Engineer: The target is the transcriptional repressor TraM from Brucella intermedia: MGREDLESLAVDALVEHRKLAAKAEALFGDLPEEQRNGSSPGGPAYLGYVKAMIAMHAQMTALSSLLGVLGYVPAVPEP

The starting nanobody, numbered sequentially along its chain, is: QVQLQQSGGGLVQAGGSLRLSCAASGRFIYTYSFGWFRQAPGKEREFVGGIDFLGVIITYADSVRGRFTISRDDAKATVYLQMNSLKPEDTAVYYCATRRESRYLEALADADIWGQGTQVTVSS

This is the structural model for those sequences.
């Protein structure tokens, strides 16, 4: 796989990371402080946040592998 | 936006070690890259090292490579600078800086978000 193809994959993964991180961040911000520090886990809001974090971390694993091979963070076009 | 609180630092003898912390407590930093800079009296601020938003790409200035280590703990929203084998020429005020997804970690010199600074003094 050439550098152009690897860079294209990394750009796509970066775009996906931004979407997943934005969703997780919004859900984190909507949690009461006691849920944000883990002292009152559970319920639909907390579960929604945990699901978003799982999706983000799974994508982060793939993105980390691509960036490790590429060796730099490529430019991502502005939406 | 992210607020950065620095801690650590102080006086240490040459050959010693210190760990600096840069905390963005209560913040979501999974899209932020972090850099460490230092400024000695009468000198320009210089890049020490940086770590990308995933912790995969880590860059060091030549003057500290092999002696300093950058790490991040995203769950605690904290970035660390472990300084080993310290030399008197490492004496400076150390700053952390952050911005979203920097392509070049040295470009964090243009970041809008900076810690307050931490004095490190290395005596001979």
């Amino acid at each position: 796989m050439g550098r152009e193809d690897l860079e294209s994959l990394a750009v796509d993964a970066l775009v996906e990371h931004r979407k997943l991180a934005a969703k997780a961040e919004a859900l984190f911000g909507d949690l009461p402080e006691e849920q944000r520090n883990g002292s009152s886990p559970g319920g639909p809001a907390y579960l929604g946040y945990v699901k978003a974090m799982i999706a983000m971390h799974a994508q982060m694993t793939a993105l980390s592998s691509l960036l490790g091979v590429l060796g730099y963070v490529p430019a991502v076009p502005e939406p | 936006q992210v607020q950065l609180q620095q801690s650590g630092g102080g006086l240490v003898q040459a050959g010693g070690s210190l760990r600096l912390s840069c905390a963005a407590s209560g913040r979501f930093i999974y899209t932020y890259s972090f850099g460490w800079f230092r400024q000695a009296p009468g000198k320009e601020r210089e890049f020490v090292g940086g770590i990308d938003f995933l912790g995969v790409i880590i860059t060091y200035a030549d003057s500290v490579r092999g002696r300093f280590t950058i790490s991040r703990d995203d769950a605690k929203a904290t970035v660390y600078l472990q300084m080993n084998s310290l030399k008197p020429e490492d004496t400076a005020v150390y700053y952390c800086a952050t911005r979203r997804e920097s392509r070049y970690l040295e470009a964090l010199a243009d970041a809008d978000i900076w810690g307050q600074g931490t004095q490190v003094t290395v005596s001979s």

Analyst: All structures and effects here are computational predictions, judged at the interface rather than measured.

Engineer: The first trial combines Y30L, I57M and E101A. In CDR1, Tyr30 hydrogen-bonds to the backbone of TraM's His17 and lies against Met53, Met56, His57 and Met60. Ile57 in CDR2 touches the target's Gly71 and Tyr72, while Glu101 in CDR3 forms a salt bridge with its Arg18. What happens?

Analyst: Computed binding drops sharply, and no reliable pose emerges. Losing an aromatic ring and a charge pair could both matter, but the mutations cannot be separated. The starting design remains the incumbent.

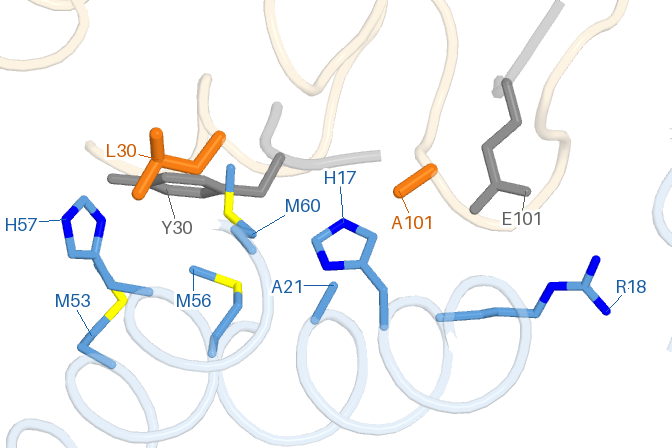
Y30L and E101A near target His17, Arg18 and Met60, with old side chains gray, new ones orange and target residues blue. Only one of the repeated predictions is pictured each time, with dashes for its possible hydrogen bonds; a bond that most other predictions lack is treated as absent in the text.

Engineer: What about R103Y? Arg103, in CDR3, rests against TraM's Ala75.

Analyst: It is predicted to be neutral, so the incumbent stands. Tyrosine only grazes target His17, Arg18 and Val73. The binder gains some contacts elsewhere but loses Glu101's salt bridge, and these changes may cancel.

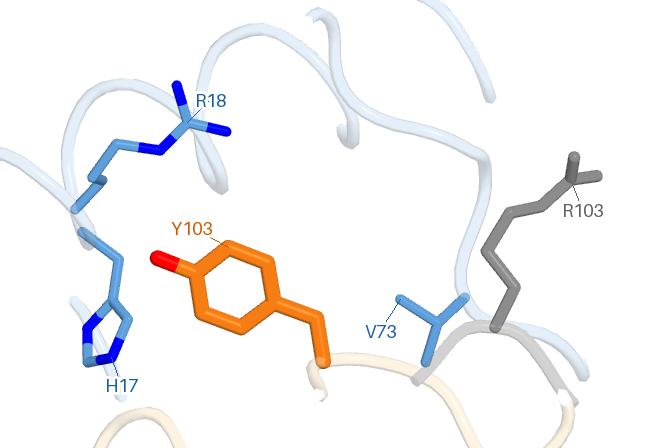
R103Y near target His17, Arg18 and Val73, with the old binder overlaid on the new pose.

Engineer: Thr31 in CDR1 brushes TraM's His17 and Ala21. How does T31D fare?

Analyst: Computed binding is essentially level, and threonine stays. Aspartate settles against Ala21 but approaches the target's Glu25, so repulsion may offset the closer fit.

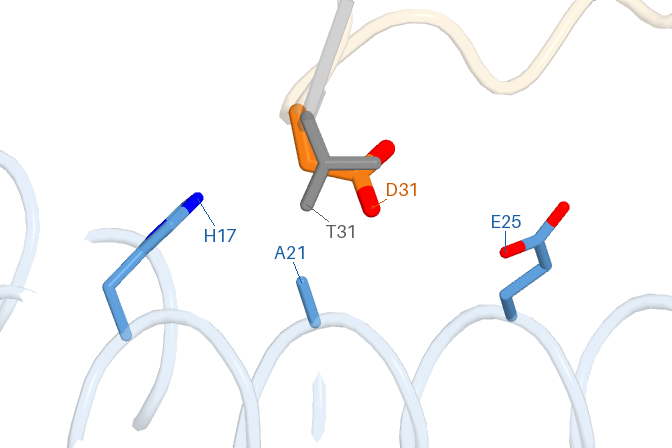
T31D beside target His17, Ala21 and Glu25.

Engineer: Phe53 in CDR2 contacts TraM's Leu14, His17, Leu63 and Val73. What does F53G do?

Analyst: It is expected to hurt and is not kept. The pose becomes uncertain, plausibly because glycine leaves a largely hydrophobic patch uncovered and loosens the loop.

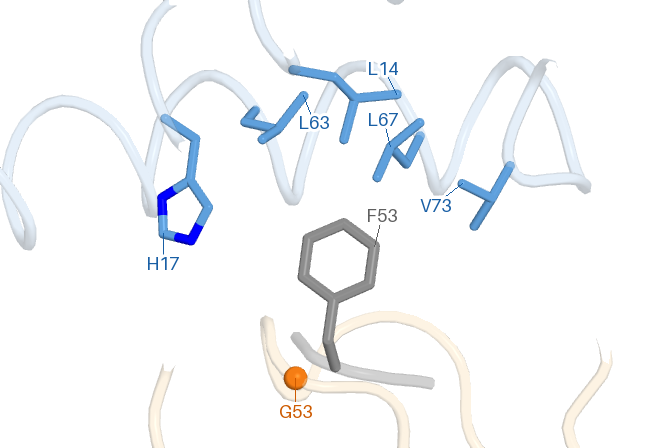
F53G among target Leu14, His17, Leu63, Leu67 and Val73.

Engineer: And F53L, replacing that same ring?

Analyst: Computed binding goes up, making this the incumbent. Leucine touches only Val73, which the binder's Asp52 now reaches too. The shorter contact list does not explain the gain, though leucine may fit more easily while keeping the hydrophobic bulk that glycine lacks.

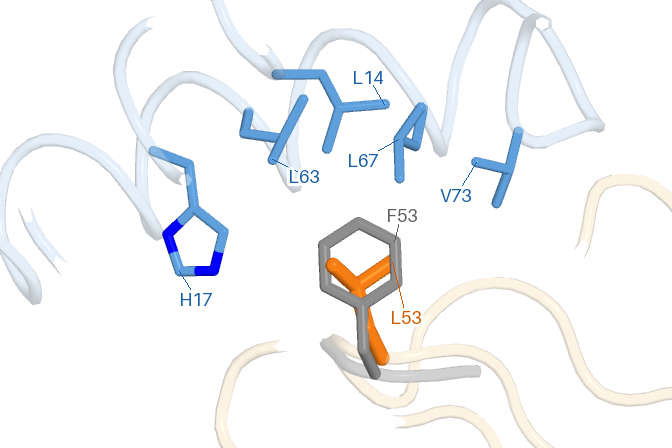
F53L with target Leu14, His17, Leu63, Leu67 and Val73.

Engineer: Arg103 still lies against TraM's Ala75. What follows from reversing its charge with R103D?

Analyst: The reversal is computed to be favorable and carries forward. Asp103 forms a salt bridge with target Arg18, while the binder's Leu53 reaches Leu14 and its Tyr104 reaches Val73. The binder's Glu101 loses its bridge to Arg18, and Arg100 its bridge to Glu25. Even so, an acid probably suits the surroundings of Arg18 better than another arginine does.

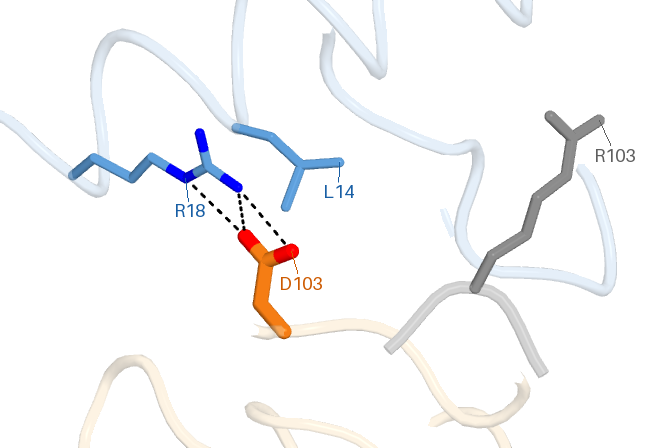
R103D near target Leu14 and Arg18, with the old binder overlaid on the new pose.

Engineer: Next come F28Y, L53S and V56I together. The binder's Phe28, in CDR1, contacts TraM's Ala24, Glu25, Phe28, Tyr49 and Met53. Leu53 touches the target's Leu14, and Val56 in CDR2 its Ser64 and Leu67. What is the prediction?

Analyst: The set is predicted to be strongly deleterious and is discarded. The binder has no dependable placement. Serine at 53 removes hydrophobic bulk, as glycine does, but the other mutations may share the responsibility.

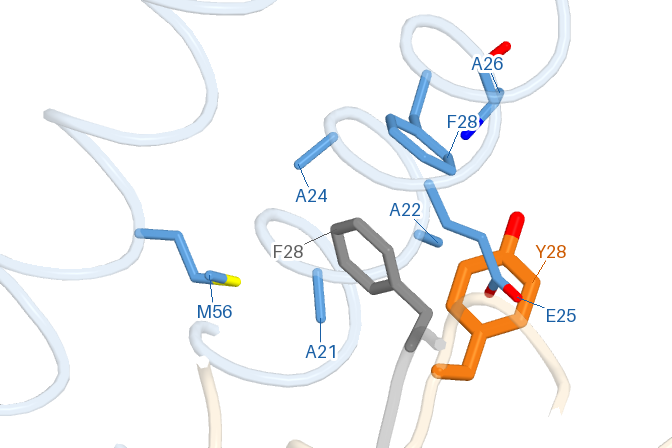
F28Y near target Ala24, Glu25 and Phe28, with the variant overlaid on the earlier design's pose.

Engineer: Tyr104 in CDR3 leans on TraM's Val73. Does Y104F change anything?

Analyst: Computed binding hardly moves, leaving the incumbent in place. Phenylalanine makes no lasting contact, and the binder's Asp103 meets Val73 instead. The tyrosine's contact therefore seems dispensable.

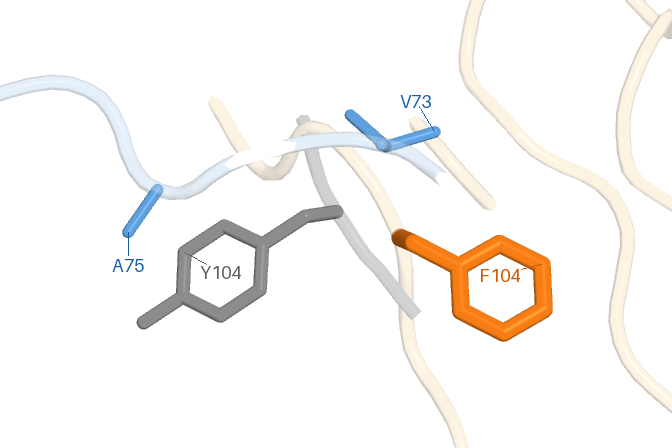
Y104F beside target Val73 and Ala75.

Engineer: How about F28S, I57F and L108F? The binder's Phe28 covers the patch around TraM's Glu25 and Tyr49, Ile57 touches the target's Gly71 and Tyr72, and Leu108 in CDR3 has no consistent partner.

Analyst: Together they are predicted to be beneficial, and all three enter the incumbent. Ser28 hydrogen-bonds to Glu25 through a backbone contact. Phe57 spreads across Leu67, Gly71, Tyr72 and Val73, while Phe108 stays unengaged.

Elsewhere, the binder's Arg27 forms a salt bridge with Glu25, Glu101 regains Arg18, and Asp103 hydrogen-bonds to Val73's backbone, although Tyr104 leaves Val73. Broader hydrophobic coverage and new polar pairings could both contribute, but this trial credits no single mutation.

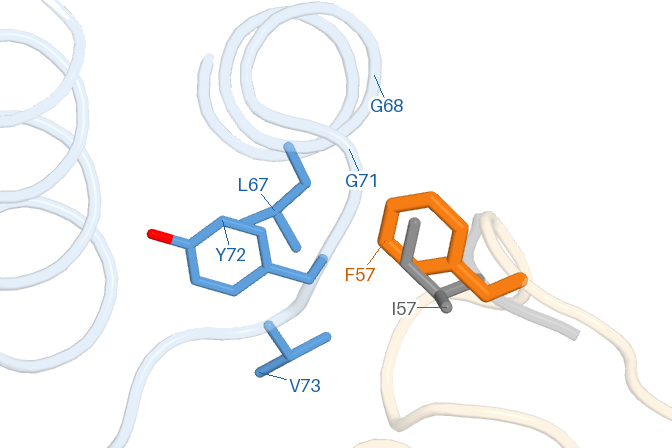
I57F against target Leu67, Gly68, Gly71, Tyr72 and Val73.

Engineer: Another trial joins S28F, D52E and D103N. Ser28 has that bond to TraM's Glu25. Asp52 in CDR2 and Asp103 both touch the target's Val73, with Asp103 also bonding to its backbone. How does it compare?

Analyst: The combination is computed to be unfavorable, so the incumbent holds. The binder's Phe28 recovers its former patch in place of the hydrogen bond. Glu52 and Asn103 preserve the Val73 contacts, but Leu53 loses target Leu14. The missing bond or the lost charge at 103 might be responsible, though neither is isolated.

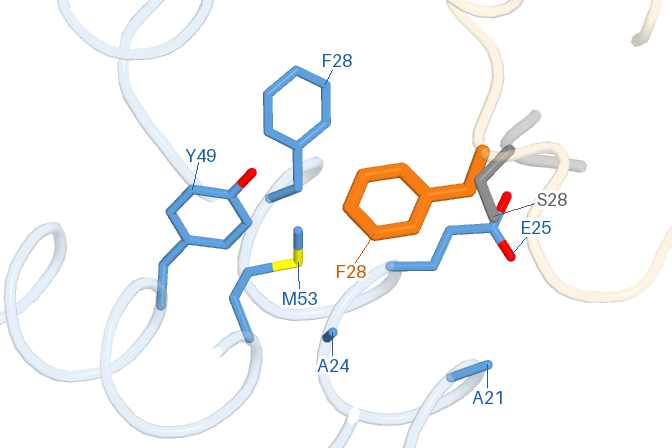
S28F near target Ala24, Glu25, Phe28, Tyr49 and Met53.

Engineer: Thr31 now skims TraM's His17, Arg18 and Ala21. What does T31F bring?

Analyst: Computed binding falls steeply, with no trustworthy pose, and threonine is retained. Since aspartate is tolerated here, the likely problem is size: a ring may not fit so close to the target helix.

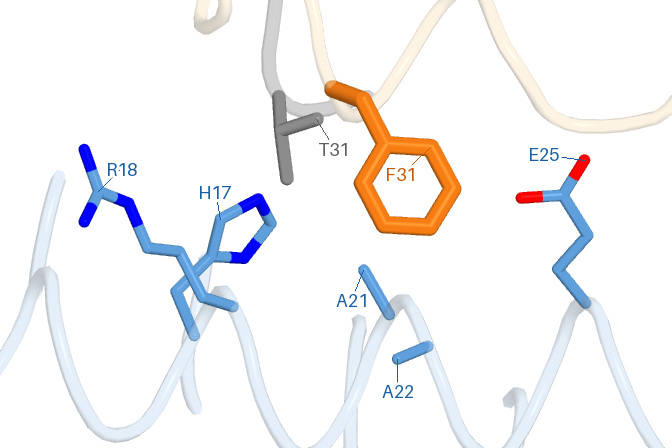
T31F facing target His17, Arg18, Ala21 and Glu25.

Engineer: Consider V56T, F57I and A107L. Val56 touches TraM's Ser64, Phe57 spans its Leu67, Gly71, Tyr72 and Val73, and Ala107 in CDR3 makes no regular contact. What results?

Analyst: They are expected to hurt badly, and none is kept. The complex cannot be placed with confidence. Reduced hydrophobic coverage by CDR2 is one possible cause, but the three effects are entangled.

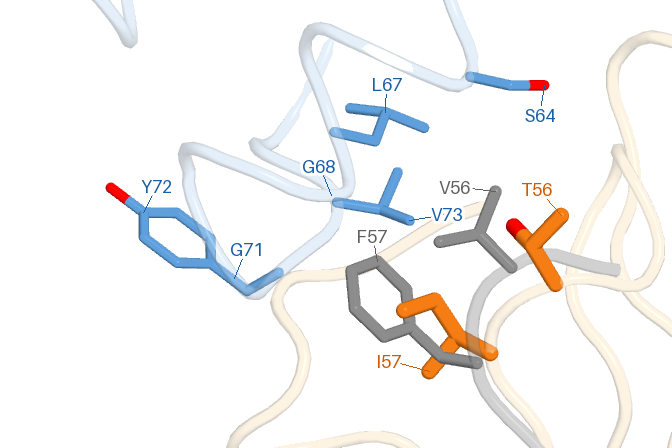
F57I and V56T near target Ser64, Leu67, Tyr72 and Val73, with the variant overlaid on the earlier design's pose.

Engineer: Arg100 in CDR3 has only a glancing contact with TraM's Pro79. What about R100Q?

Analyst: The predicted effect is neutral, so arginine stays. Glutamine finds no stable partner, suggesting that this position contributes little in the incumbent.

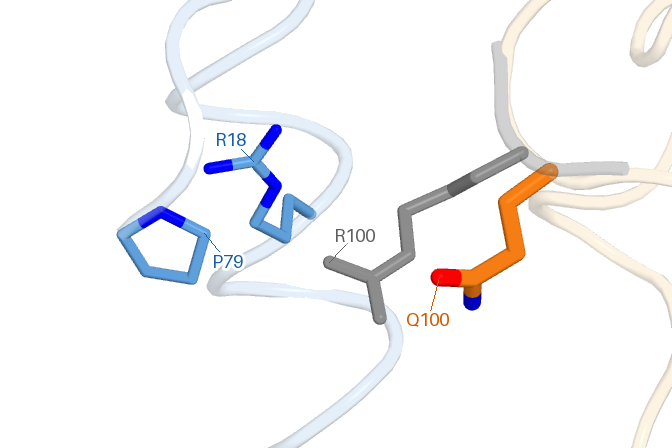
R100Q with target Arg18 and Pro79.

Engineer: Tyr104 currently has no persistent contact with TraM. How does Y104R do?

Analyst: It is expected to help and joins the incumbent. Arginine just reaches target Gly71, and the binder's Glu101 lies more snugly against Arg18. These small changes leave the gain largely unexplained, though an indirect effect on CDR3 is possible.

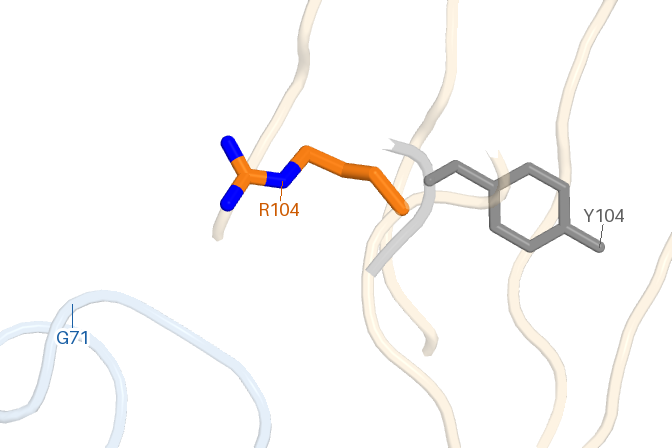
Y104R near target Gly71.

Engineer: Leu54 in CDR2 sits against TraM's His17, Met60 and Leu63. What happens with L54I?

Analyst: Computed binding stays about the same, and leucine remains. Isoleucine keeps those partners, while the binder's Val56 picks up target Leu67. This surface appears to accept either branched hydrophobic shape.

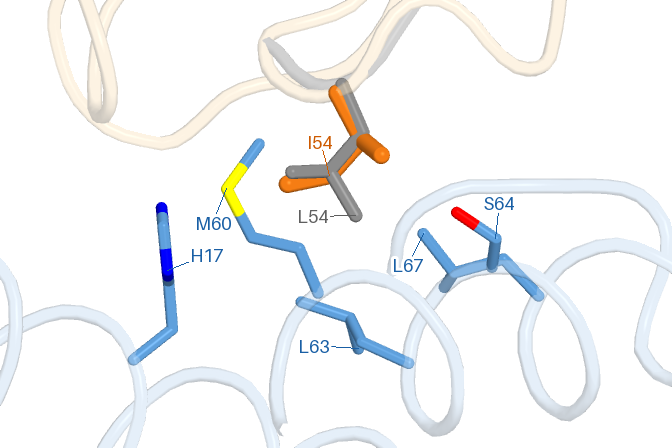
L54I among target His17, Met60, Leu63, Ser64 and Leu67.

Engineer: What about S28A, at the residue with the backbone hydrogen bond to TraM's Glu25?

Analyst: It is computed to be highly unfavorable, so serine stays. Alanine only brushes Glu25, and the bond disappears. The binder's Arg27 still touches Glu25 but loses its salt bridge, and Leu53 loses target Leu14. Serine's hydroxyl may hold CDR1 in a shape that supports both polar links.

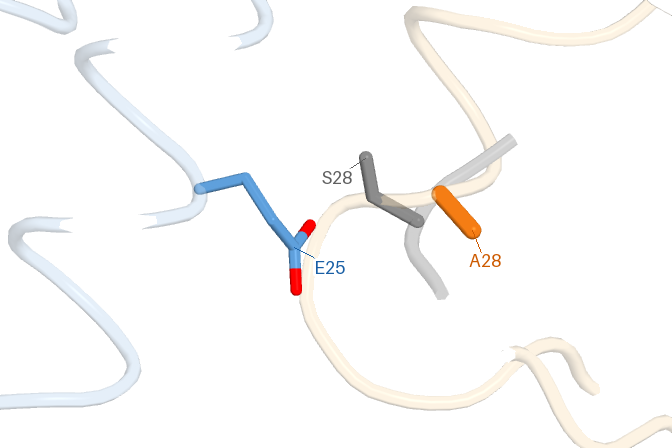
S28A beside target Glu25.

Engineer: And F57I alone, replacing the ring that covers TraM's Leu67, Gly71, Tyr72 and Val73?

Analyst: Computed binding goes down a long way, and the incumbent is unchanged. Isoleucine keeps Gly71 and Tyr72 but gives up Leu67 and Val73. New contacts from the binder's Leu54 to Ser64 and Val56 to Leu67 do not compensate. The ring probably matters because it spans both the target's helix and its adjoining loop.

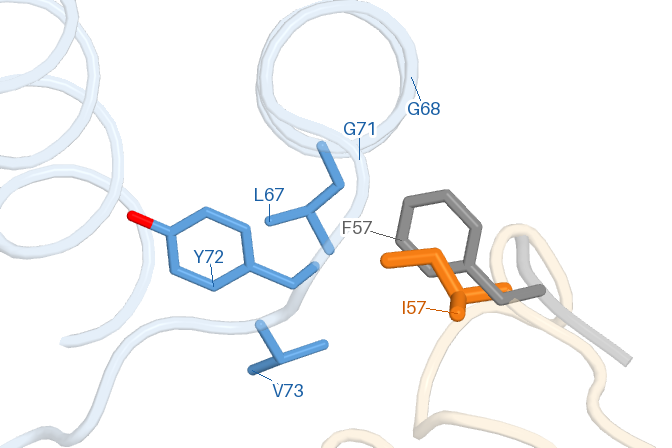
F57I against target Leu67, Gly68, Gly71, Tyr72 and Val73.

Engineer: Which design is best overall?

Analyst: The incumbent carrying F28S, F53L, I57F, R103D, Y104R and L108F has a confidently modelled interface and far better predicted binding than the start: QVQLQQSGGGLVQAGGSLRLSCAASGRSIYTYSFGWFRQAPGKEREFVGGIDLLGVFITYADSVRGRFTISRDDAKATVYLQMNSLKPEDTAVYYCATRRESDRLEAFADADIWGQGTQVTVSS

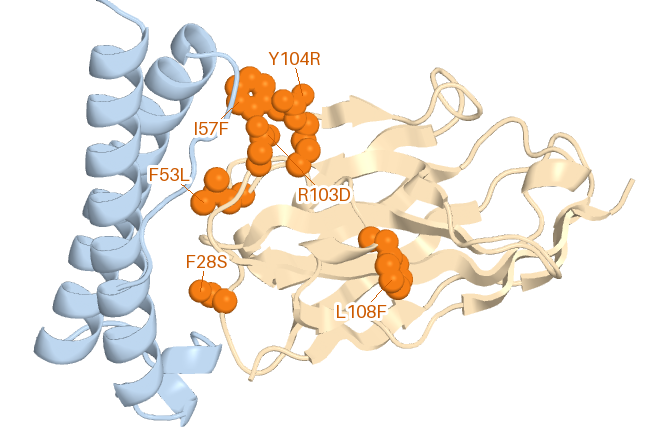
The whole final complex, with TraM pale blue, the binder pale orange and side chains that differ from the start as orange spheres.

Engineer: What does TraM want from a binder?

Analyst: The predictions favor a hydrophobic center bordered by polar links. Binder Phe57 covers the target's stretch from Leu67 to Val73, Leu53 meets Leu14 and Val73, and leucine or isoleucine at 54 covers Met60 and Leu63. Binder Tyr30 lies across Met53, Met56, His57 and Met60 and bonds to His17's backbone, though it is never changed alone.

Around that center, they favor binder Ser28 and Arg27 facing target Glu25, Glu101 paired with Arg18, and Asp103 at Val73's backbone. Arginine is preferred at binder position 104 for unclear reasons, and Phe108 has no demonstrated role. The computed results argue against alanine at 28, a bulky ring at 31, glycine at 53 and trading the ring at 57 for isoleucine.